The target is a DUF1611 domain-containing protein from Calditrichota: MKRRIIIHTDTPLKKVNSKIECELIRYLNSEIIGIIDTGNAGKTVEEVLGFGGEIPIASSLDEFLTQKPNYLLIGASSFKGTFPMEWYPMIIKALQMRVHILNGLHQPLSSLAEFDLLAKKYKANIVDLRERGDKPVKYRNLTKNIQAKKVLMAGSNENSGELSTTLELIDMIHKKGISADWIPTGLSSRLIKGKGFIAESLIGDLISGYIESDLIERDQKFEYLFVEGQGSVNDPIKAGTMMGILHGTKPDAVILCHKVSKANDLKGITDAHENYNQLLKQINCAPIIGLSLNTALLSQTEAEEIVQSAANQMNIPVVDPLRTDLSGLLDAVKSIEKL

The starting design is a 94-residue minibinder: MINILIVVLAIMGGAAKASGFMSPEDRKHFDSIYKKLKSALDNEEQLKALESQRKDYLKKLEKYMKAFEKKAKKEGDKALEKLYKAVKELLKEA

Computed backbone of the complex, before any changes:
Amino acid sequence: MKRRIIIHTDTPLKKVNSKIECELIRYLNSEIIGIIDTGNAGKTVEEVLGFGGEIPIASSLDEFLTQKPNYLLIGASSFKGTFPMEWYPMIIKALQMRVHILNGLHQPLSSLAEFDLLAKKYKANIVDLRERGDKPVKYRNLTKNIQAKKVLMAGSNENSGELSTTLELIDMIHKKGISADWIPTGLSSRLIKGKGFIAESLIGDLISGYIESDLIERDQKFEYLFVEGQGSVNDPIKAGTMMGILHGTKPDAVILCHKVSKANDLKGITDAHENYNQLLKQINCAPIIGLSLNTALLSQTEAEEIVQSAANQMNIPVVDPLRTDLSGLLDAVKSIEKL
Amino acid sequence: MINILIVVLAIMGGAAKASGFMSPEDRKHFDSIYKKLKSALDNEEQLKALESQRKDYLKKLEKYMKAFEKKAKKEGDKALEKLYKAVKELLKEA
């Protein structure tokens, strides 16, 4: 049955601070039927974000019930350690109406006896998205036998655009009739793909094995496998997660994703490329074959100029996956040789 | 069914505790009832004993619910008013 998802935002929906919501609105658009956001109630997602279409925004779940939602996503962008009491009427109502809960908080909602009992009573499901529910998988060093060409989207900084680059590129390669699949590693990507794990929620020792297992499962079915990176090796919080993804992938090529903070920052781009390339060499990893820029903070003109300037300076294709032509990057992907 | 009583106790008690609506004596009373009901979930003999007390527990919880809802309204806390209204509807199923 197709999902009809209502997204609850903890803070008003904004382009800058609502990364997960924006990703879902962009890439899961046909399954998002409404947003609960008191601050923007009465508007559409298009009016607030400049994309996403006529998805309505309202102040409560009740306003959407006649549209028969079957999922409520809570806690997608929240950093709260516990469930706020203010959410309880909404959660209770969702369970009563057999609207299933997708929980993005680190605290499992099903671990609270009151909600576990209510879910059972009304035959509603609670999906704790960050909970590890499957058996441990350890790295077995089997990725060298994978026939598919493996491409890793690796970030140099925060919010560098690994998911957007993955999805825009795979859409383009599918339109060319080439078989490809992708490995989700984050919260929004798990929801978009409909399955997968959240790498940052795994014990670090398990990350490489989970990546390897997903690649092996898909081998022989696809010519290309794309792996979504998480965070950056330069991020003291997420570096371990990214290294686990990197070694679990053993990519045949890397696409470096980088968020551009200001106009005309060509030096920032070339430094990020140089530093990351040196890291990859130290661990005998495959080279960077292209650069994907997140230029969301720049005007369209500024974005086109910096993409062109970087492309002129560097001997690899440079794109913005949402604003510029990706054909050069796709050509680089199609030129990959198995190692 | 004592499952609804447990749900009501957990939610109503938690919200009242966070809001300062509950005296230390009421908190001890709430915690005592909660422990009894929760421990009985896996004990058929205790469940039968508690069923004879279910009507009395319902009466006590309805009294607390009315008082807490009134305090939330007096303080103008619309979020708590909405919460206690939802919990009151749940209590009707017990």

The site is a helical surface formed by two stretches of the target. One supplies Met85, Glu86, Tyr88, Pro89, Ile92 and Gln96, and the other Ala113, Glu114, Leu117, Leu118, Lys120, Lys121 and Tyr122. The starting binder meets it with Asn3, Ile4, Ile6, Val7, Ala10 and Ile11 from helix 1, and Lys82, Leu83, Leu90 and Glu93 from helix 4.

All structures and binding outcomes here are computer predictions, not measurements. Each variant makes one or more swaps in the parent sequence, meaning the best binder so far, and is compared with it.

Let's talk about Leu83 to Arg. It is predicted to hurt binding badly. In the parent sequence, this helix 4 leucine rests against target Tyr88 and Pro89, while the arginine variant cannot be placed reliably on the target. A long, charged side chain probably suits those rings less well than a compact hydrocarbon does. Leu83 stays.

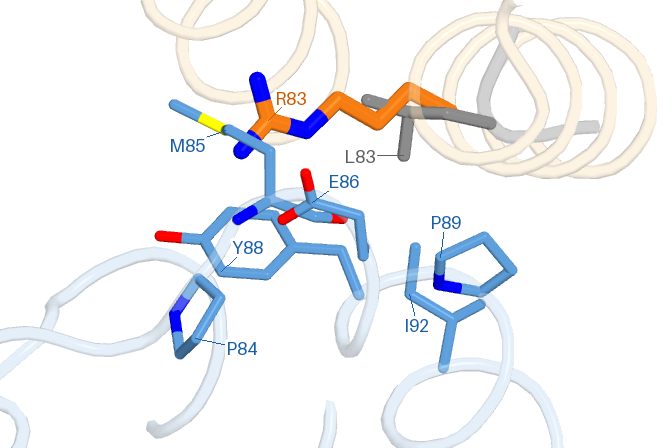
Leu83 to Arg, overlaid on the parent pose near target Tyr88 and Pro89, with the old side chain gray, the new one orange and target residues blue. In every panel, a dashed line is a polar contact in that particular model; some don't hold up in repeat predictions, and the text doesn't count them.

Should the binder carry Leu90 to Lys, its affinity is expected to fall sharply. Leu90, further along helix 4, nestles against target Ile92 and Leu118. With lysine, no dependable binding mode emerges, plausibly because burying a charge between aliphatic side chains is costly. The swap is dropped.

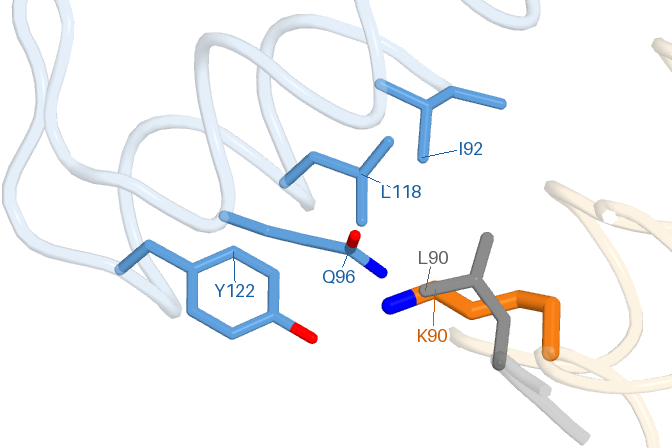
Leu90 to Lys, with target Ile92, Gln96, Leu118 and Tyr122.

The variant with Ile4 to Met, Ile11 to Arg, Leu83 to Val and Glu93 to Trp looks like a big step backward in predicted binding. In the parent sequence, Ile4 touches target Lys121, Ile11 and Leu83 flank target Tyr88, and Glu93 forms a salt bridge with target Lys121 and a hydrogen bond to target Tyr122. The variant's placement is uncertain. A charge at position 11 is one suspect, but the swaps cannot be judged separately, and none is kept.

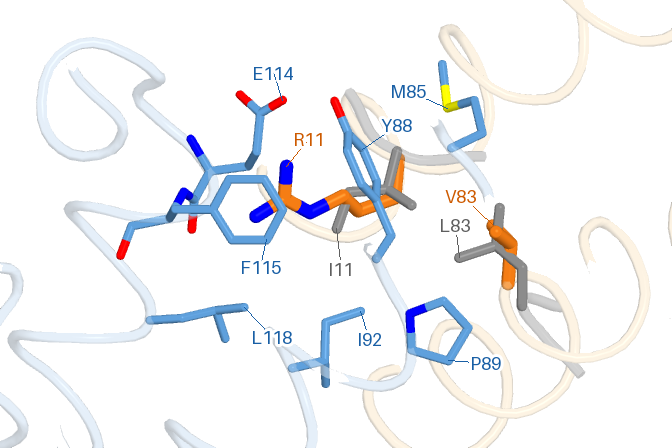
Ile11 to Arg and Leu83 to Val, overlaid on the parent pose near target Tyr88, Pro89, Ile92 and Glu114.

The thing to know about Ser52 to Asn, Ala67 to Lys, Ala79 to Asp and Glu93 to Lys is that together they greatly weaken the modelled interaction. Ser52 and Ala67, in helix 3, make no lasting target contact, and Ala79 only grazes target Glu86. The variant yields no trustworthy complex. Repulsion may contribute, since Asp79 would lie near target Glu86 and Lys93 near target Lys121. The parent sequence stands.

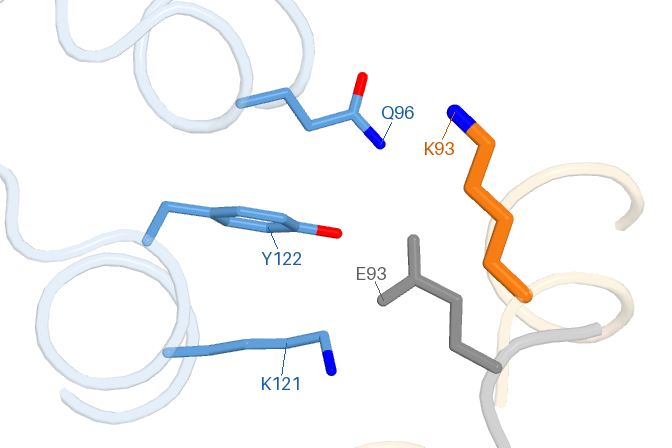
Glu93 to Lys, with target Gln96, Lys121 and Tyr122.

Consider Ile11 to Gln, Gly14 to Asp, Ala79 to Val and Leu90 to Ile. The set severely hurts predicted binding and is discarded. Gly14 and Ala79 merely brush target Met85 and Glu86, respectively, whereas Ile11 and Leu90 both bear on target Ile92. No clear bound arrangement remains. Added polarity at 11 or altered branching at 90 could spoil that packing, though neither is tested alone.

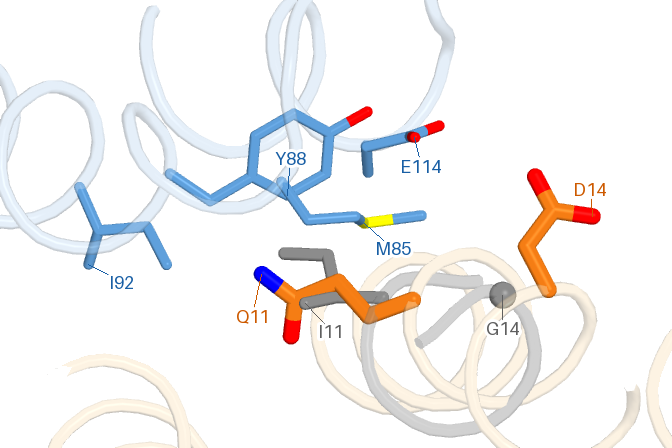
Ile11 to Gln and Gly14 to Asp, overlaid on the parent pose near target Met85, Tyr88, Ile92 and Glu114.

Should the binder carry Glu93 to Trp alone, its predicted affinity falls. The glutamate pairs with target Lys121 and hydrogen bonds to target Tyr122, while the tryptophan finds no consistent partner. Binder Leu90 also loses target Leu118, although Leu41 in helix 2 picks up target Leu117. A large ring seems a poor substitute for the carboxylate, so Glu93 stays.

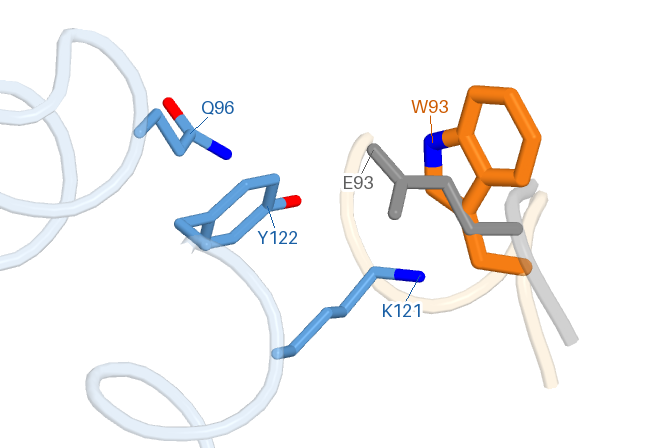
Glu93 to Trp, with target Gln96, Lys121 and Tyr122.

The Leu90 to Met variant looks like a large setback in computed binding. Methionine keeps the contact with target Ile92 but loses target Leu118. Elsewhere, the salt bridge from binder Glu93 to target Lys121 disappears, and binder Leu41 reaches target Leu117. Being hydrophobic is apparently not enough at position 90, where leucine's branched tip may fit better than a flexible, unbranched chain. Leucine is retained.

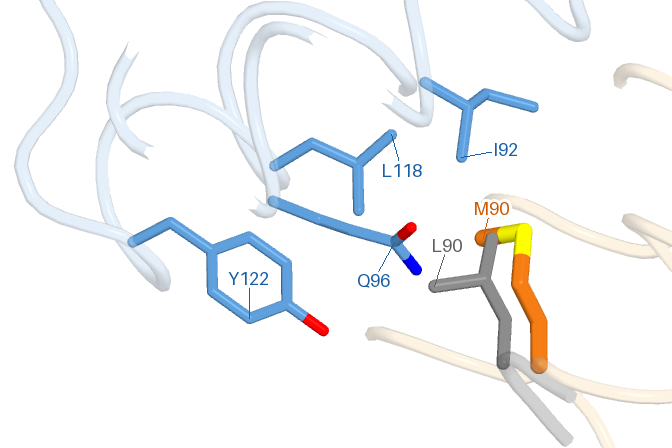
Leu90 to Met, with target Ile92, Gln96, Leu118 and Tyr122.

The point about Ala79 to Ile, Leu83 to Ala, Leu90 to Met and Glu93 to Gly is that they leave the predicted interaction far weaker. The variant has no well-defined position on the target. Alanine removes most of the side chain that meets target Tyr88 and Pro89, and glycine removes the acid that meets target Lys121 and Tyr122. Met90 is already damaging alone, so the others' share is unknown. All four are dropped.

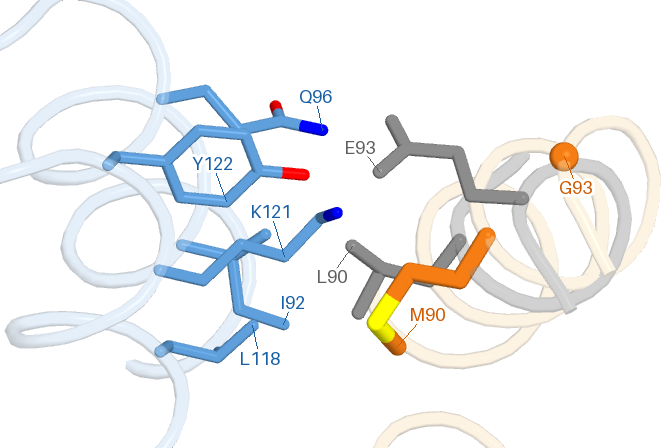
Leu90 to Met and Glu93 to Gly, overlaid on the parent pose near target Ile92, Leu118, Lys121 and Tyr122.

Let's turn to Ala86 to Lys. It hurts predicted binding. The helix 4 alanine has no regular partner, whereas lysine lies along target Pro89 and Ile92 and hydrogen bonds to target Gln96. Binder Leu41 also gains target Leu117, but binder Leu90 loses target Leu118. The new contacts may come at the expense of more valuable packing nearby. Ala86 stays.

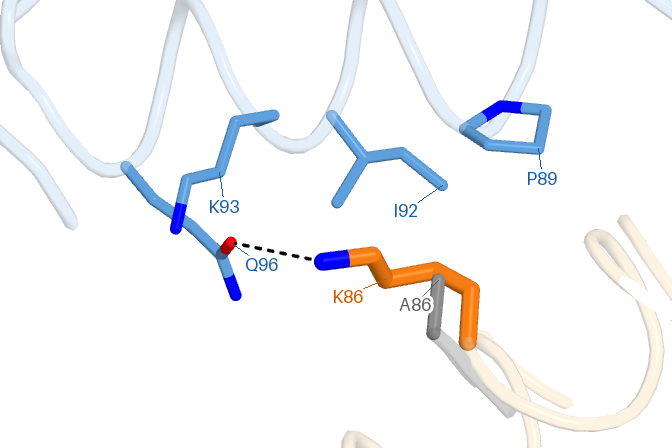
Ala86 to Lys, with target Pro89, Ile92, Lys93 and Gln96.

If the binder carries Ile11 to His, its expected affinity drops steeply. Ile11 reaches from helix 1 to target Tyr88, Ile92 and Glu114, and the histidine variant settles into no convincing complex. A flat, polar ring is probably a poor match for a space that holds a branched hydrocarbon. The parent sequence is unchanged.

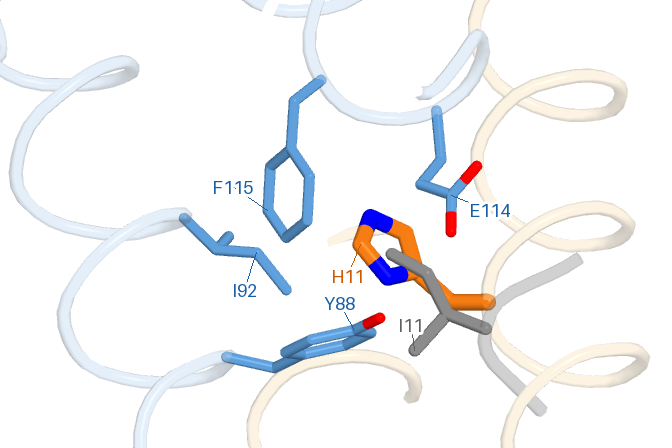
Ile11 to His, with target Tyr88, Ile92, Glu114 and Phe115.

The Val7 to Ala variant looks like an improvement in predicted binding. Valine in helix 1 touches target Glu114, Leu117 and Leu118, and alanine gives up only Leu117. Over on helix 4, Ala79 now meets target Glu86 and Leu90 meets target Gln96, so the smaller residue may let the binder seat differently. The salt bridge from binder Glu93 to target Lys121 is lost, which suggests it is dispensable. This variant becomes the parent sequence.

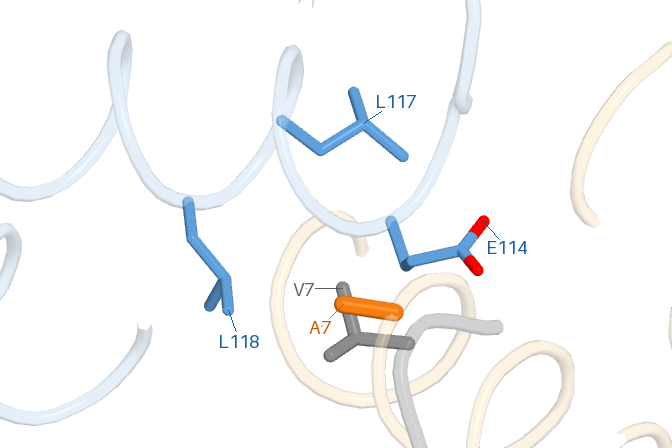
Val7 to Ala, with target Glu114, Leu117 and Leu118.

The thing to know about Ile6 to Pro, Ile11 to Val, Ala15 to Gly and Leu83 to Ile is that they drastically weaken the computed interaction. In the parent sequence, Ile6 touches target Leu117, Ala15 touches target Met85, and Ile11 and Leu83 share target Tyr88. The variant's contacts are too uncertain to read. Proline and glycine both tend to destabilize helices, so helix 1 may suffer, but the other swaps could matter too. None carries forward.

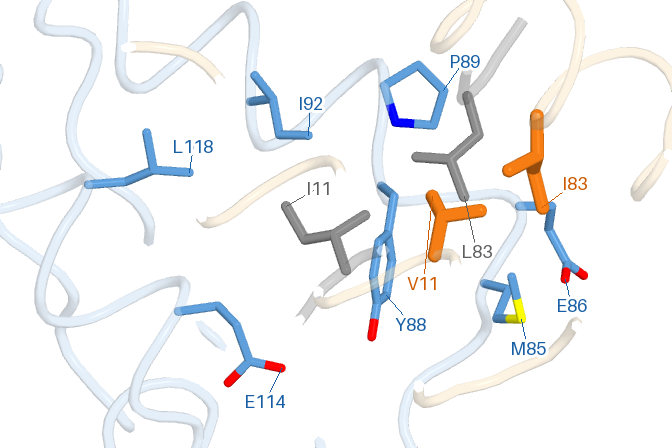
Leu83 to Ile and Ile11 to Val, with target Tyr88, Pro89, Ile92 and Glu114.

Take Ser39 to Pro, Phe68 to Gln, Leu83 to Ile and Ala94 to Gln. Together they hurt predicted binding severely, leaving no reliable docked structure. Of the original residues, only Leu83 consistently touches the target, at Tyr88 and Pro89. Isoleucine may fit there poorly, or proline in helix 2 and the loss of phenylalanine from helix 3 may disturb the binder's fold. The set is dropped.

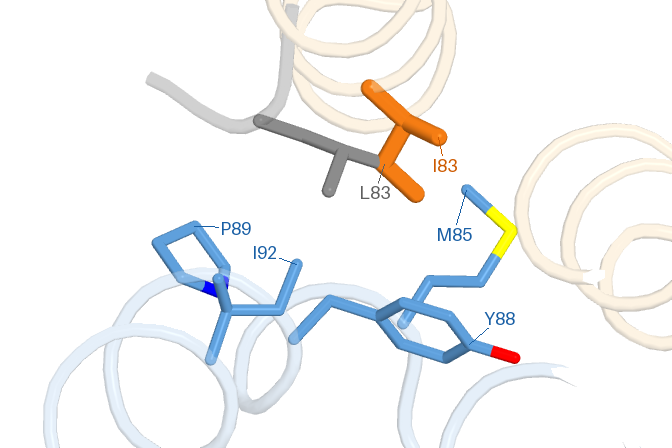
Leu83 to Ile, with target Met85, Tyr88, Pro89 and Ile92.

Should the binder carry Ala10 to Ile, its affinity is predicted to rise. Alanine in helix 1 reaches only target Glu114, while isoleucine also covers target Ala113. Binder Lys82 gains contact with target Pro89, and binder Leu83 with target Met85. The larger hydrophobic side chain seems to fill unused room. Ile10 joins Ala7 in the parent sequence.

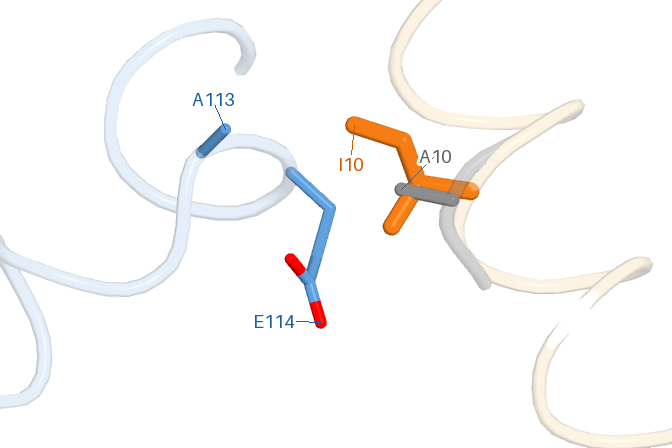
Ala10 to Ile, with target Ala113 and Glu114.

The variant with Leu47 to Lys, Leu80 to Gln, Glu81 to Gln and Lys82 to Ser looks like a gain in modelled binding. In helix 4, Gln80 meets target Met85 where leucine had no stable contact, and Ser82 only skims target Pro89, on which lysine rested. Positions 47 and 81 stay off the interface. Binder Asn3 adds a hydrogen bond to the backbone of target Leu117, binder Ile11 regains target Ile92, and binder Leu83 lets go of target Pro89. No single swap can take the credit, and all four enter the parent sequence.

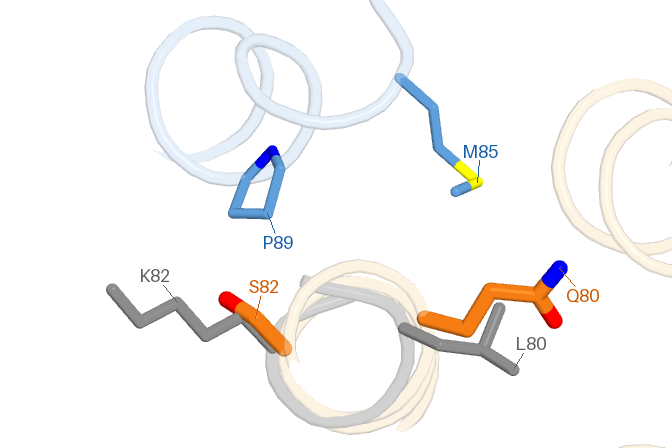
Lys82 to Ser and Leu80 to Gln, with target Met85 and Pro89.

The point about Glu93 to Asp is that it leaves the predicted interaction about the same. Glutamate hydrogen bonds to target Gln96 and Tyr122. The shorter aspartate loses the first bond, but still bonds to the tyrosine and leans against it, suggesting that the tyrosine is the more important partner. The parent sequence keeps Glu93.

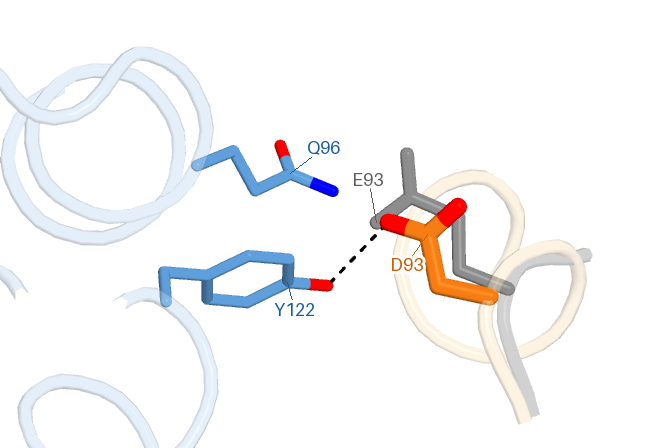
Glu93 to Asp, with target Gln96 and Tyr122.

Let's talk about Asn3 to Asp, Ile4 to Met, Ala15 to Ile and Leu41 to Met. The combination hurts predicted binding. Met4 spreads from target Lys121 to target Leu118 and Tyr122, and Ile15 engages target Met85 more fully. However, Asp3 lacks the backbone hydrogen bond to target Leu117, and Met41 hardly reaches that residue, although binder Ala7 now does. Binder Leu83 trades target Tyr88 for target Pro89, Ile11 loses target Ile92, and Glu93 loses its bond to target Gln96. These losses may outweigh the gains, but their cause is not isolated. The swaps are not kept.

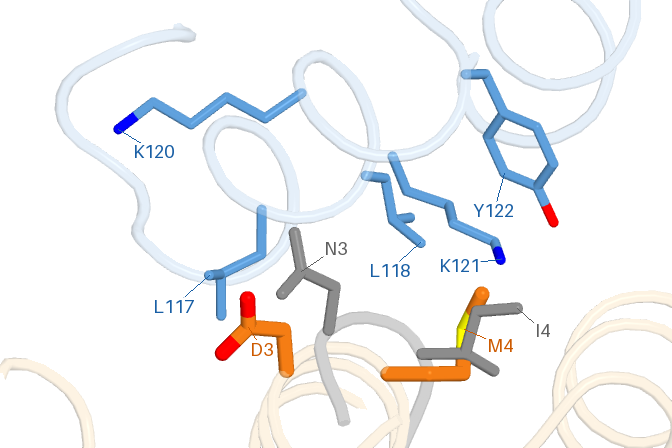
Ile4 to Met and Asn3 to Asp, with target Leu117, Leu118, Lys121 and Tyr122.

The best design overall carries Val7 to Ala, Ala10 to Ile, Leu47 to Lys, Leu80 to Gln, Glu81 to Gln and Lys82 to Ser. It is predicted to bind far better than the start, and its interface is modelled with confidence.

Its sequence is: MINILIAVLIIMGGAAKASGFMSPEDRKHFDSIYKKLKSALDNEEQKKALESQRKDYLKKLEKYMKAFEKKAKKEGDKAQQSLYKAVKELLKEA

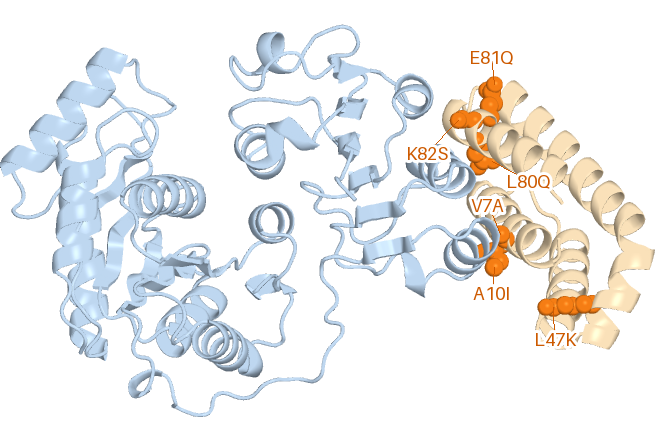
The whole final complex, with the target pale blue, the binder pale orange and side chains that differ from the start as orange spheres.

Against this target, the predictions favor a hydrophobic center made of binder Ile11, Leu83 and Leu90, covering target Met85, Tyr88, Ile92 and Leu118. Along helix 1, they prefer a small alanine at 7 and a larger isoleucine at 10, beside target Ala113 and Glu114. At 93, they accept either acidic residue as a hydrogen-bond partner for target Tyr122. The favored design also surrounds target Leu117 with Asn3, Ile6 and Leu41 and sets Gln80 against target Met85, though none of these is tested alone.

The predictions disfavor arginine at 83, histidine at 11, lysine or even methionine at 90, tryptophan at 93 and lysine in place of the small Ala86. Prolines within helices appear only in combinations that fare badly, so that warning is less certain. Extra contacts are not enough by themselves: each single swap that separates binder position 90 from target Leu118 lowers predicted binding, whatever it gains elsewhere.